A protein surface that mixes oily side chains with charged groups and backbone amides sets a binder a chemical problem. Covering the oily parts pays, but each polar group stripped of its water needs a new partner. Our target presents such a mixture. It is the 2,3-diphosphoglycerate-independent phosphoglycerate mutase of Nocardia seriolae, or possibly one domain of it, and the binder is a 92-residue miniprotein. All structures and outcomes here are computed predictions, and none has been checked in the lab.

Target sequence: MVLHAPELRTEQTAKALGLDATAEPALRDLDCGAWSGKSMDDITPGELMDWLTNPAHRSHGGESITDLLARVGTWLDTLAGSGDRIIAVTHPGVVRAAILHSLNAPAESFWRIDIPPLTVTTLHHRAPAWTLRTAAHELSD

Starting binder: GEDERILEEDKRRRNMDGFLDGDGDIDIYLLTYYPYNDDDDDFWGGDRKEDFDDDEFEKRLKKFKKFIKDLLEGKKKRRRERLKKRELEDEE

Structure prediction before any mutation:
């Protein structure tokens, strides 16, 4: 099964890779609400600190980190028992949430995971558990 | 290289599927592709900026295409080998 996040950027990436991919709303980027389109300098230092230290923070009106983790975790669990290979083009925040879910790790660890662009992260499910196989692998020459 | 090790590990796991009888197992490959310029700041909890020129972008894109092709072909090859093994066992 081959998927892409609904944003144009991820759709374009899937097409550039020659993938016949289907849009999956669960893979969409974090909804940052009223912060959308702002630079970091437009956010007060106190509000930014709250965002970075409180995974339930959503004063921008969008999704908190815990909301993202719940959305991605629910999606992963709906795939359990399918017995298939899933290839998905998505955003670093979604990958971070998927890693946290697979490890049963707290949402506070979100910022400790570094996912560069153009990397592959691999998860495996053998009921009842998820396993992180590879995180943020950069393909070599 | 490192991508070859990932592909070899996938082959080993797929070979064990017939031995362990684990047909319900799932493998998920999450790809990030983001040739971001300076358009976005990464404080939303999502994207990380990388400094790619056009030539480096095309090289990485080719590597991703090859990786995905090999991954998909490896699954088909292993499925055919499992079916052949079961056919031989049934004939005995």
């Amino acid at each position: 099964m081959v998927l892409h996040a609904p944003e144009l950027r991820t759709e374009q990436t899937a097409k550039a890779l020659g993938l016949d991919a289907t849009a999956e709303p669960a893979l969409r980027d974090l909804d940052c609400g009223a912060w959308s389109g702002k630079s970091m300098d437009d956010i007060t230092p106190g509000e930014l600190m709250d965002w970075l230290t409180n995974p339930a923070h959503r004063s921008h009106g969008g999704e908190s980190i815990t909301d993202l983790l719940a959305r991605v975790g629910t999606w992963l669990d709906t795939l359990a028992g399918s017995g298939d290979r899933i290839i998905a083009v998505t955003h670093p925040g979604v990958v971070r949430a998927a890693i946290l879910h697979s490890l049963n790790a707290p949402a506070e660890s979100f910022w400790r995971i570094d996912i560069p662009p153009l990397t592959v992260t691999t998860l495996h499910h053998r009921a009842p558990a998820w396993t992180l196989r590879t995180a943020a692998h950069e393909l070599s020459d | 290289g490192e991508d070859e090790r990932i592909l070899e590990e996938d082959k080993r796991r797929r070979n064990m599927d017939g031995f362990l009888d684990g047909d319900g197992d799932i493998d998920i490959y999450l790809l990030t592709y983001y040739p971001y310029n300076d358009d976005d700041d990464d404080f939303w909890g999502g994207d990380r900026k990388e400094d790619f020129d056009d030539d480096e972008f095309e090289k990485r894109l080719k590597k991703f295409k090859k990786f995905i092709k090999d991954l998909l072909e490896g699954k088909k090859k292993r499925r055919r080998e499992r079916l052949k093994k079961r056919e031989l066992e049934d004939e005995e």

In each round, a script mutates the best design so far, called the parent. Mutations always belong to the binder, and target residues are identified as such.

What happens with Tyr36Leu in a loop, plus Arg60Lys and Phe64Leu in the second helix?

Result: Predicted affinity stays about the same. The starting binder has no reliable placement on the target, and trimming two aromatics and exchanging one positive residue for another does not supply one. The parent stays.

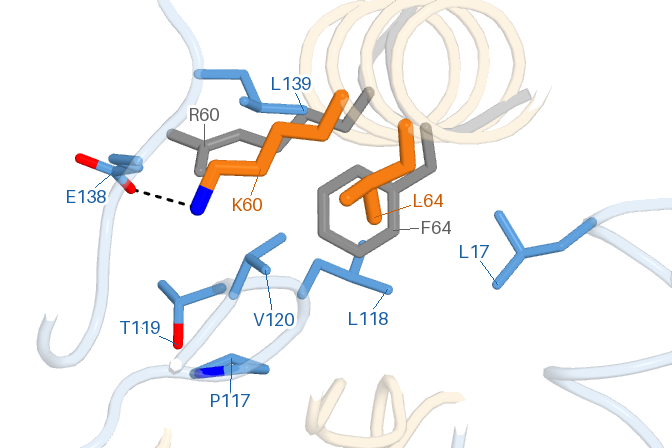
Phe64Leu and Arg60Lys near target Leu17, Leu118, Glu138 and Leu139, with old side chains gray, new ones orange and target residues blue. These views use one predicted model apiece and draw its polar contacts as dashes; the text goes by what most predictions agree on, which may be fewer bonds.

How about Asp10Arg in the first helix, Phe43Met in a loop and Phe67Lys in the second helix?

Result: Expected binding hardly moves. The mutations add positive charge and remove two rings, but the binder's position remains too uncertain for contacts to be read. They are dropped.

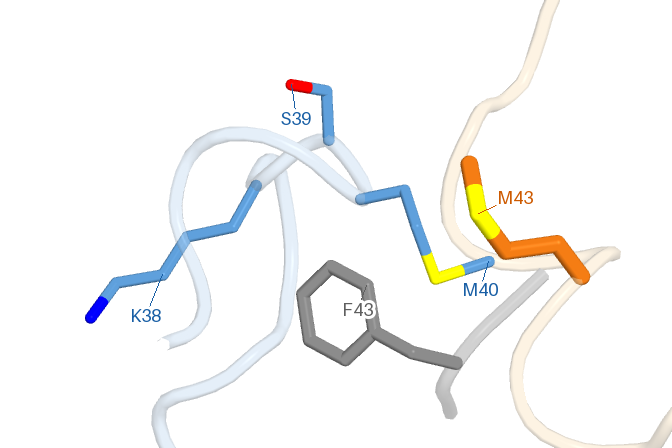
Phe43Met by target Lys38, Ser39 and Met40, with the old binder overlaid on the new pose.

Do the loop mutation Asp23Asn and the helix mutations Asp10Asn and Leu71Tyr make a difference?

Result: The variant is predicted to bind about as well as its parent. With two acids neutralized and a ring added, it still finds no definite seat on the target and is not kept.

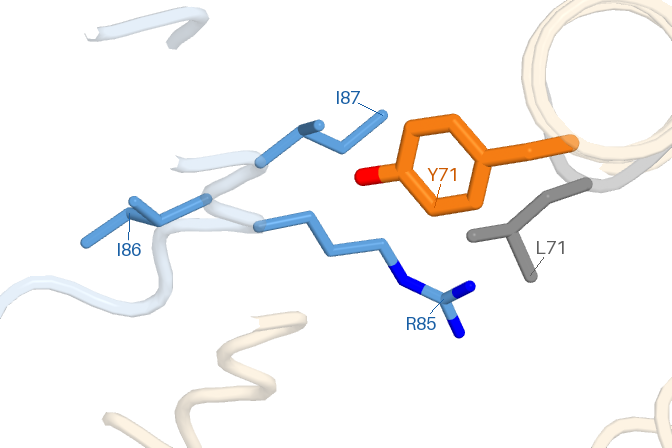
Leu71Tyr beside target Arg85, Ile86 and Ile87.

What comes of Leu30Phe in the binder's strand and Tyr33Ala in the loop just beyond it?

Result: Predicted affinity rises, and a defined complex appears. Phe30 settles among target Trp75, Ala88, Thr90, Val95, Ala98, Thr121 and Leu123, a largely hydrophobic pocket well suited to a ring. Ala33 lies against target Arg9 and Thr10.

Both residues also make backbone hydrogen bonds, Phe30 with target Thr121 and Ala33 with target Thr90, as the binder's strand pairs with target strands on either side. The ring may anchor this arrangement while alanine makes room for it, but their shares cannot be separated. This becomes the parent.

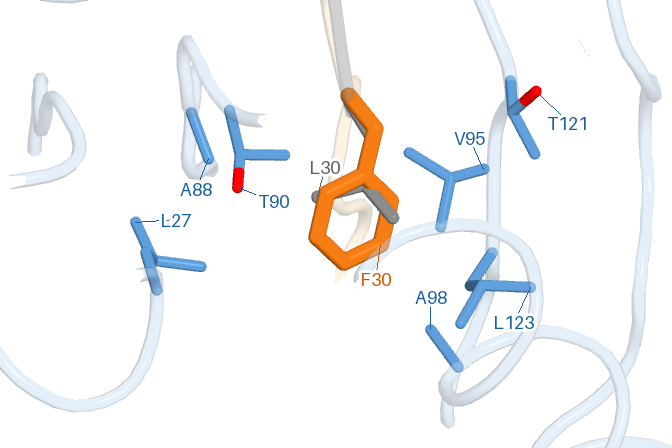
Leu30Phe among target Ala88, Thr90, Val95, Ala98 and Leu123.

What do Glu9Tyr in the first helix and Asp25Ser just before the strand do?

Result: Predicted affinity is essentially unchanged. Position 9 has no lasting hold on the target in either form. Asp25 forms a salt bridge with target Arg126, whereas serine only grazes that region, so the bridge appears dispensable. The parent is retained.

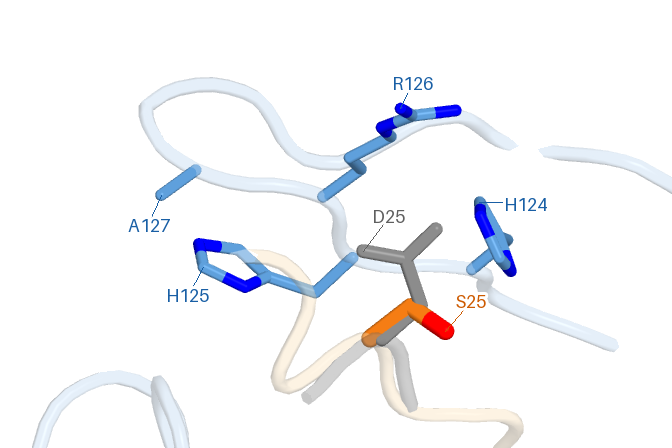
Asp25Ser near target His124, His125 and Arg126.

Next, what about Tyr29Gln in the strand, with Ala33Gln and Asp42Glu in the following loop?

Result: This is expected to be a weaker binder, and its placement becomes uncertain. In the parent, Tyr29 rests against target Arg85 and Thr122 while its backbone pairs with target Ile86 and Ala88. Glutamine gives up that ring's flat surface, and at 33 it may crowd a spot where alanine fits. Glu42 keeps a negative charge that was already near target Asp29. Any of these could contribute, and all are discarded.

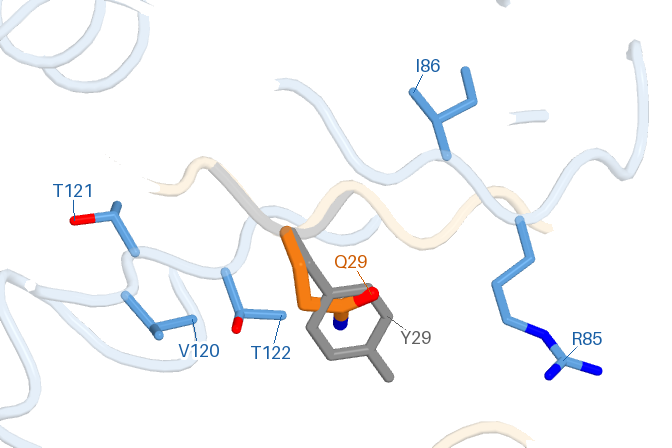
Tyr29Gln with target Arg85, Ile86, Val120 and Thr122.

How does the binder respond to Ile28Trp in the strand and the loop mutations Pro35Trp and Asp40Tyr?

Result: Predicted affinity falls, and the defined complex is lost. In the parent, Ile28 fits against target Ile86 and Trp130, Pro35 meets target Pro117, and Asp40 touches target Arg9. Each replacement is much bulkier, so crowding is a plausible cause, though we cannot say where. The parent stands.

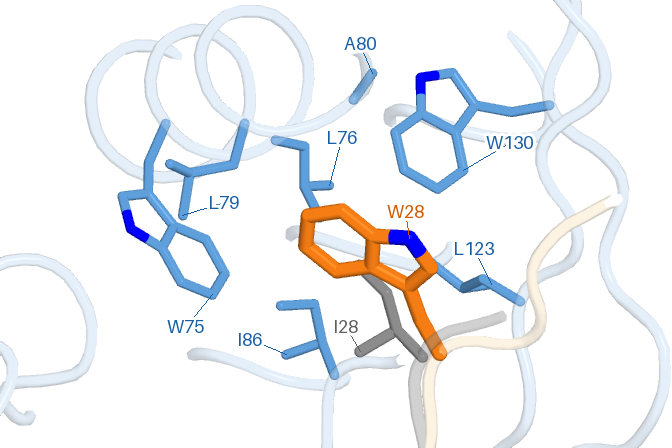
Ile28Trp among target Trp75, Leu79, Ile86, Leu123 and Trp130.

What if the loop takes Glu50Tyr and Phe52Tyr, and the second helix Phe64Leu?

Result: The design is expected to be a stronger binder. Glu50 had no persistent partner, but Tyr50 lies against target Pro116 and Pro117, and aromatic faces often stack well on proline. Tyr52 keeps target Pro117 while letting go of Leu118. Leu64 holds target Leu17, Leu118 and Leu139 but no longer reaches Thr119 or Val120.

The new proline contact is an attractive explanation, although no variant isolates it. All three mutations carry forward, including Phe64Leu, which was part of an unchanged outcome before the binder had a defined position.

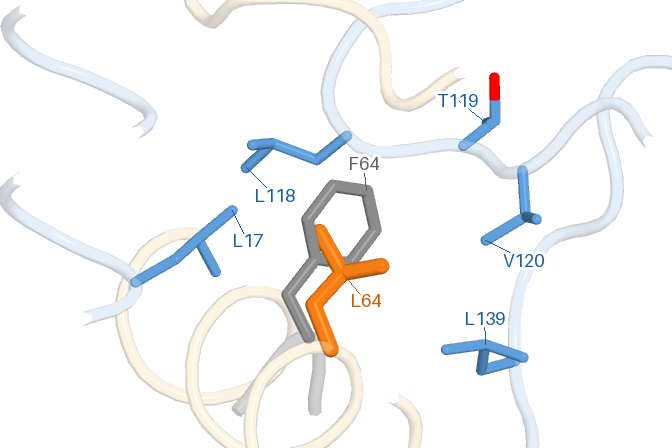
Phe64Leu amid target Leu17, Leu118, Val120 and Leu139.

Where do Asp27Val in the strand, Asp41Tyr in the loop and Arg60Lys in the second helix lead?

Result: Expected affinity holds level. Val27 gives up a hydrogen bond to target His124 but touches that residue and target Arg85, with the backbone pairing intact. Tyr41 loses the aspartate's bonds to target Ser36 and Gly37, while Lys60 preserves the salt bridge to target Glu138. The lost bonds seem either minor or compensated. Nothing carries forward.

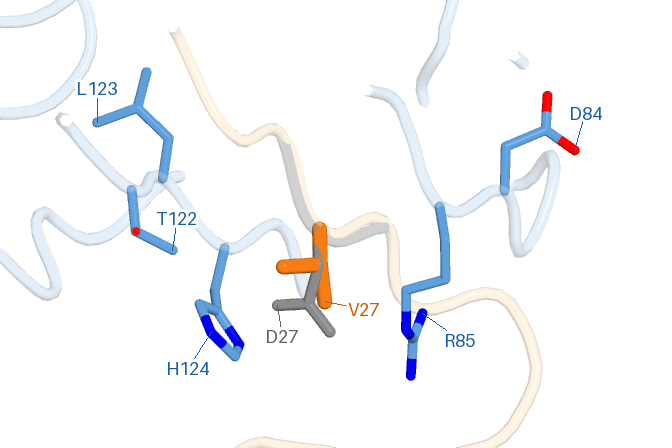
Asp27Val next to target Arg85, Thr122 and His124.

What is the effect of Asp25Gln and Ile26Met at the strand's start, together with Tyr34Met in the loop?

Result: There is little change in predicted binding. Gln25 adds a hydrogen bond to target His124, and Met26 reaches beyond target Leu79 and Ala80 to neighbors including Ile86 and Trp130. Met34 trades contact with target Leu118 for Thr13, which binder Tyr36 stops touching. Gains and losses may cancel, and the parent remains.

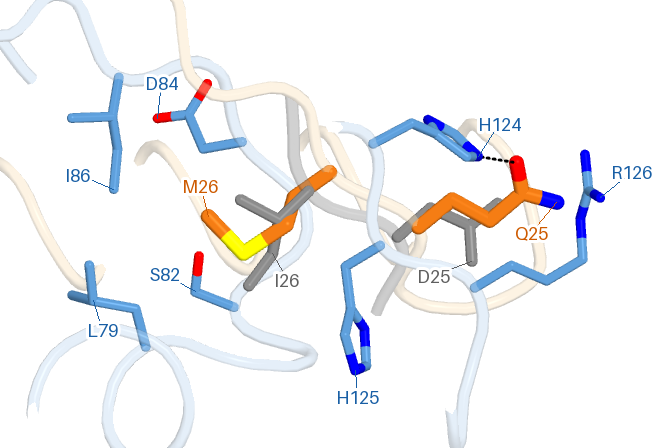
Ile26Met and Asp25Gln near target Leu79, Ile86, His124 and Arg126.

How do Asp27Glu in the strand, Phe43Gly in the loop and Lys63Arg in the second helix fare?

Result: Predicted affinity neither rises nor falls appreciably. The longer Glu27 reaches target Arg133 for a salt bridge, and Arg63 adds target Asp141 to its contacts with Leu139 and Ser140. Glycine, however, surrenders the phenylalanine's contact with target Met40, which might offset any benefit. The set is left behind.

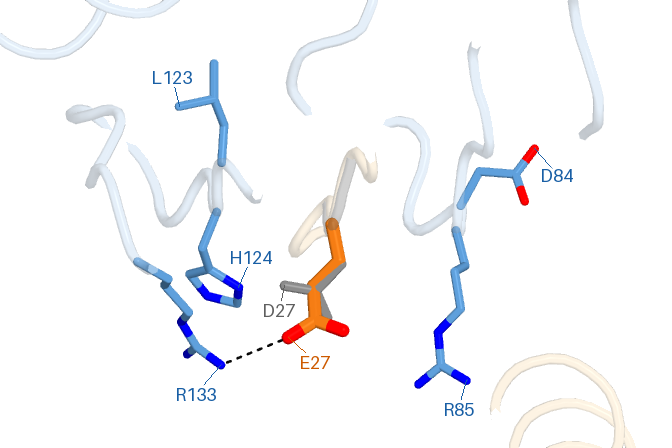
Asp27Glu with target Arg85, His124 and Arg133.

What do Tyr36Leu and Arg60Lys do now that the binder has a defined position?

Result: A weaker binder is predicted, so neither is kept. Tyr36 spans target Arg9, Gln12 and Thr13, and the shorter leucine misses Thr13. Lys60 retains arginine's contacts with target Leu118 and Glu138. Since Lys60 also appeared in a neutral round on this parent, suspicion leans toward losing the tyrosine, which may suit this polar helix face better.

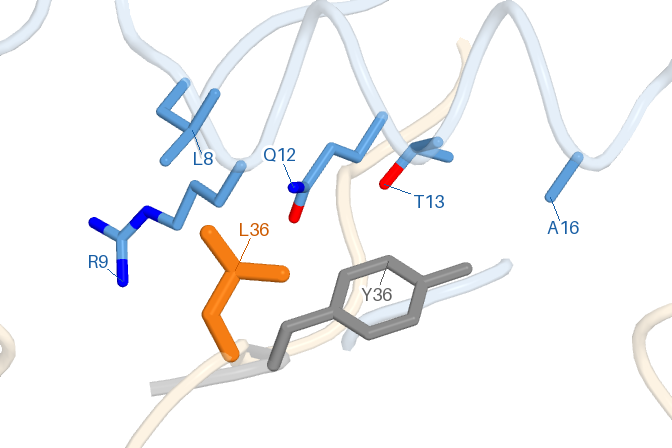
Tyr36Leu against target Arg9, Gln12 and Thr13.

And Arg14Tyr in the first helix, paired with Phe67Glu in the second?

Result: Predicted affinity drops. Position 14 stays clear of the target either way. Phe67 covers target Val120 and Leu139, whereas glutamate touches only Leu139 and brings a charge to an oily surface. That mismatch is the likelier cause, though binder Phe30 and Arg60 also lose some contact. Both mutations are rejected.

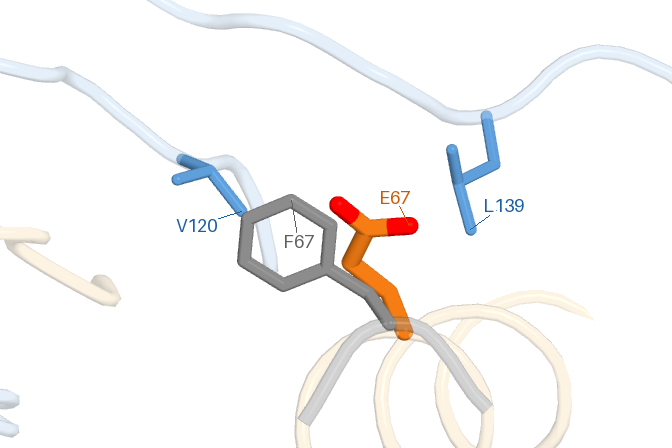
Phe67Glu beside target Val120 and Leu139.

What follows from Ile26Thr in the strand and Phe67Tyr in the second helix?

Result: Binding is expected to be much like the parent's. Tyr67 keeps both target Val120 and Leu139, consistent with that patch accepting an uncharged ring. Thr26 loses target Ala80 but uses its hydroxyl to bond with the target's backbone at Leu79, Gly81 and Ser82. Position 26 apparently tolerates polar as well as oily side chains. The parent is unchanged.

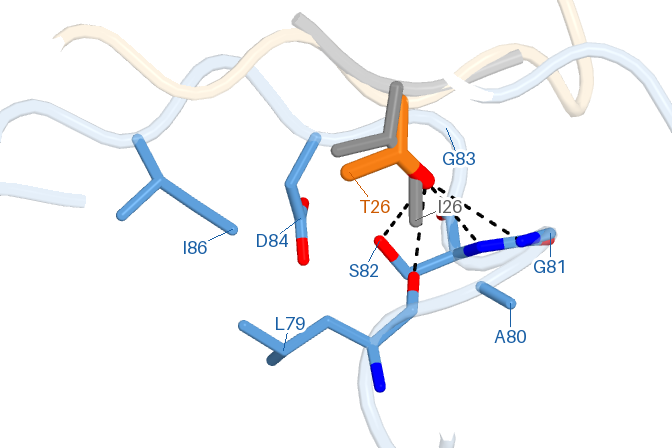
Ile26Thr by target Leu79, Ala80, Gly81 and Ser82.

How does the design do with Arg5Lys in the first helix and the loop mutations Gly22Arg and Asp42Asn?

Result: Predicted affinity goes up. Asp42 had a salt bridge with target Arg9 but also sat near the like charge of target Asp29. Neutral asparagine gives up the bridge and hydrogen bonds to target Asp29 and the backbone of target Leu30, plausibly turning repulsion into attraction.

Lys5, like the arginine before it, stays off the interface. Arg22 touches target Arg126 despite their matching charges. Asn42 offers the clearest rationale, but the gain belongs to the trio, which enters the new parent.

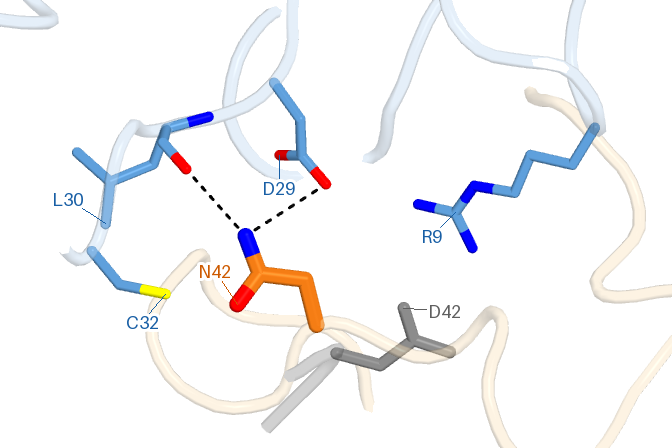
Asp42Asn among target Arg9, Asp29, Leu30 and Cys32.

What about Leu31Pro in the strand, Asn42Tyr in the loop and Arg60Lys once more?

Result: The variant is expected to bind more weakly. Leu31 pairs through its backbone with target Ala88 and Thr90. Proline has no amide hydrogen to donate, and the Ala88 bond disappears, along with contact to target Val120. Tyr42 abandons asparagine's hydrogen bonds and touches target Gly37 instead. Lys60 keeps the same partners, so the other two look more responsible. The parent survives.

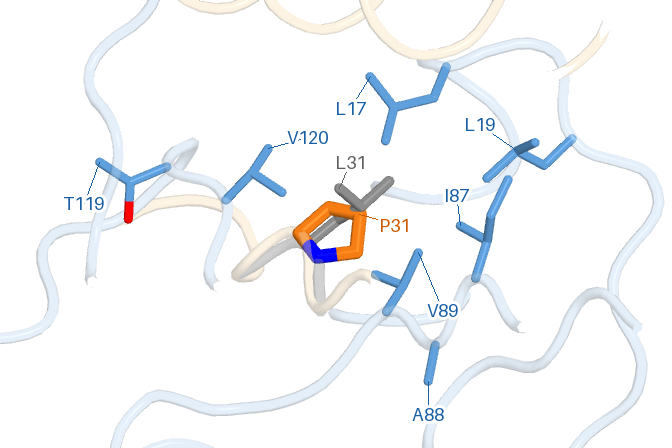
Leu31Pro alongside target Ile87, Ala88, Val89 and Val120.

What happens when Asp27Glu and Leu31Phe in the strand join Lys75Met in the second helix?

Result: A stronger binder is predicted, and it becomes the parent. Phe31 preserves the backbone pairing and lies against target Ile87 and Val120, though it loses Val89. Lys75 had no stable contact, while uncharged Met75 meets target Arg85 and Ile87. Glu27 keeps the hydrogen bond to target His124 and adds the bridge to Arg133.

That bridge appeared earlier without a net gain, which hints that the hydrophobic changes matter, although Glu27 had different companions then.

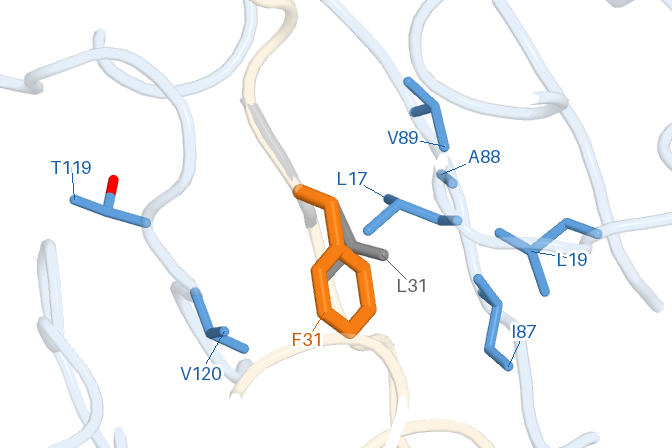
Leu31Phe near target Ile87, Ala88, Val89 and Val120.

What is the outcome of Trp44Met in the loop with Lys63Arg in the second helix?

Result: Predicted affinity falls. Trp44 nestles among target Cys32, Trp35, Ser39, Met40, Ile43 and Trp51, and hydrogen bonds to the backbone of target Trp35. Methionine lacks both the broad ring and its NH donor, and shifts toward target Leu30 and Phe110. Binder Phe43 takes over some of the vacated contacts, apparently not enough. Arg63 keeps the salt bridge to target Asp141, leaving the lost tryptophan as the likelier cause. Neither is adopted.

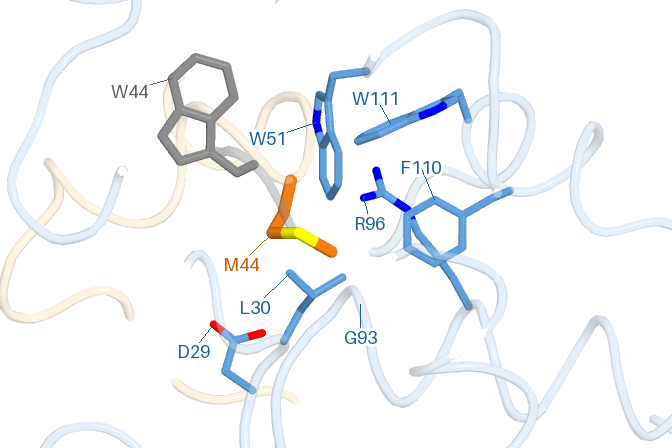
Trp44Met with target Leu30, Trp51, Arg96 and Phe110.

The best design overall is therefore the one from round 17. It carries Arg5Lys, Gly22Arg, Asp27Glu, Leu30Phe, Leu31Phe, Tyr33Ala, Asp42Asn, Glu50Tyr, Phe52Tyr, Phe64Leu and Lys75Met. It is expected to be a far stronger binder than the start, and its interface is modelled with confidence.

Final binder: GEDEKILEEDKRRRNMDGFLDRDGDIEIYFFTAYPYNDDDDNFWGGDRKYDYDDDEFEKRLKKLKKFIKDLLEGMKKRRRERLKKRELEDEE

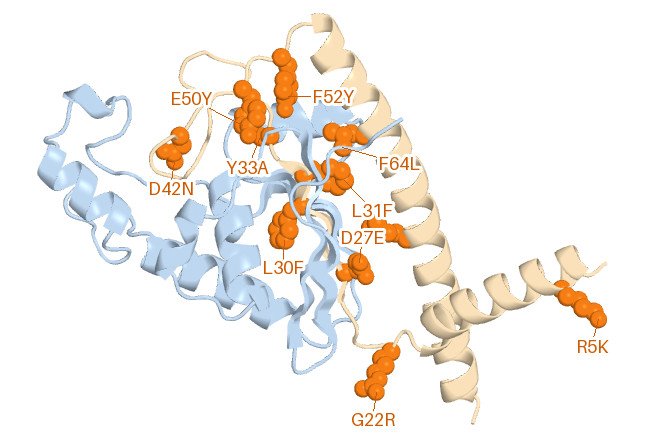
The whole final complex, with the target pale blue, the binder pale orange and side chains that differ from the start as orange spheres.

So what does this target want? The predictions favor a binder strand at positions 26 to 32 whose backbone pairs with the target's strands on both sides. Along it they favor isoleucine at 28, tyrosine at 29, phenylalanine in the hydrophobic pocket at 30 and another at 31, followed by a small residue at 33. Positions 25 to 27 appear more forgiving.

In the binder's long loop, the preferred pattern is tyrosine at 36, a neutral hydrogen-bonding side chain at 42 beside target Asp29, tryptophan at 44 and tyrosine at 50 against the target's prolines. Its second helix does best with hydrophobic side chains at 64, 67 and 75, with positive residues at 60 and 63 facing target Glu138 and Asp141.

The predictions disfavor proline within the paired strand, charge at 67, added bulk at snug positions such as 28 and 33, and loss of the rings at 29, 36 and 44. Because the mutations came in groups, each of these preferences remains an inference.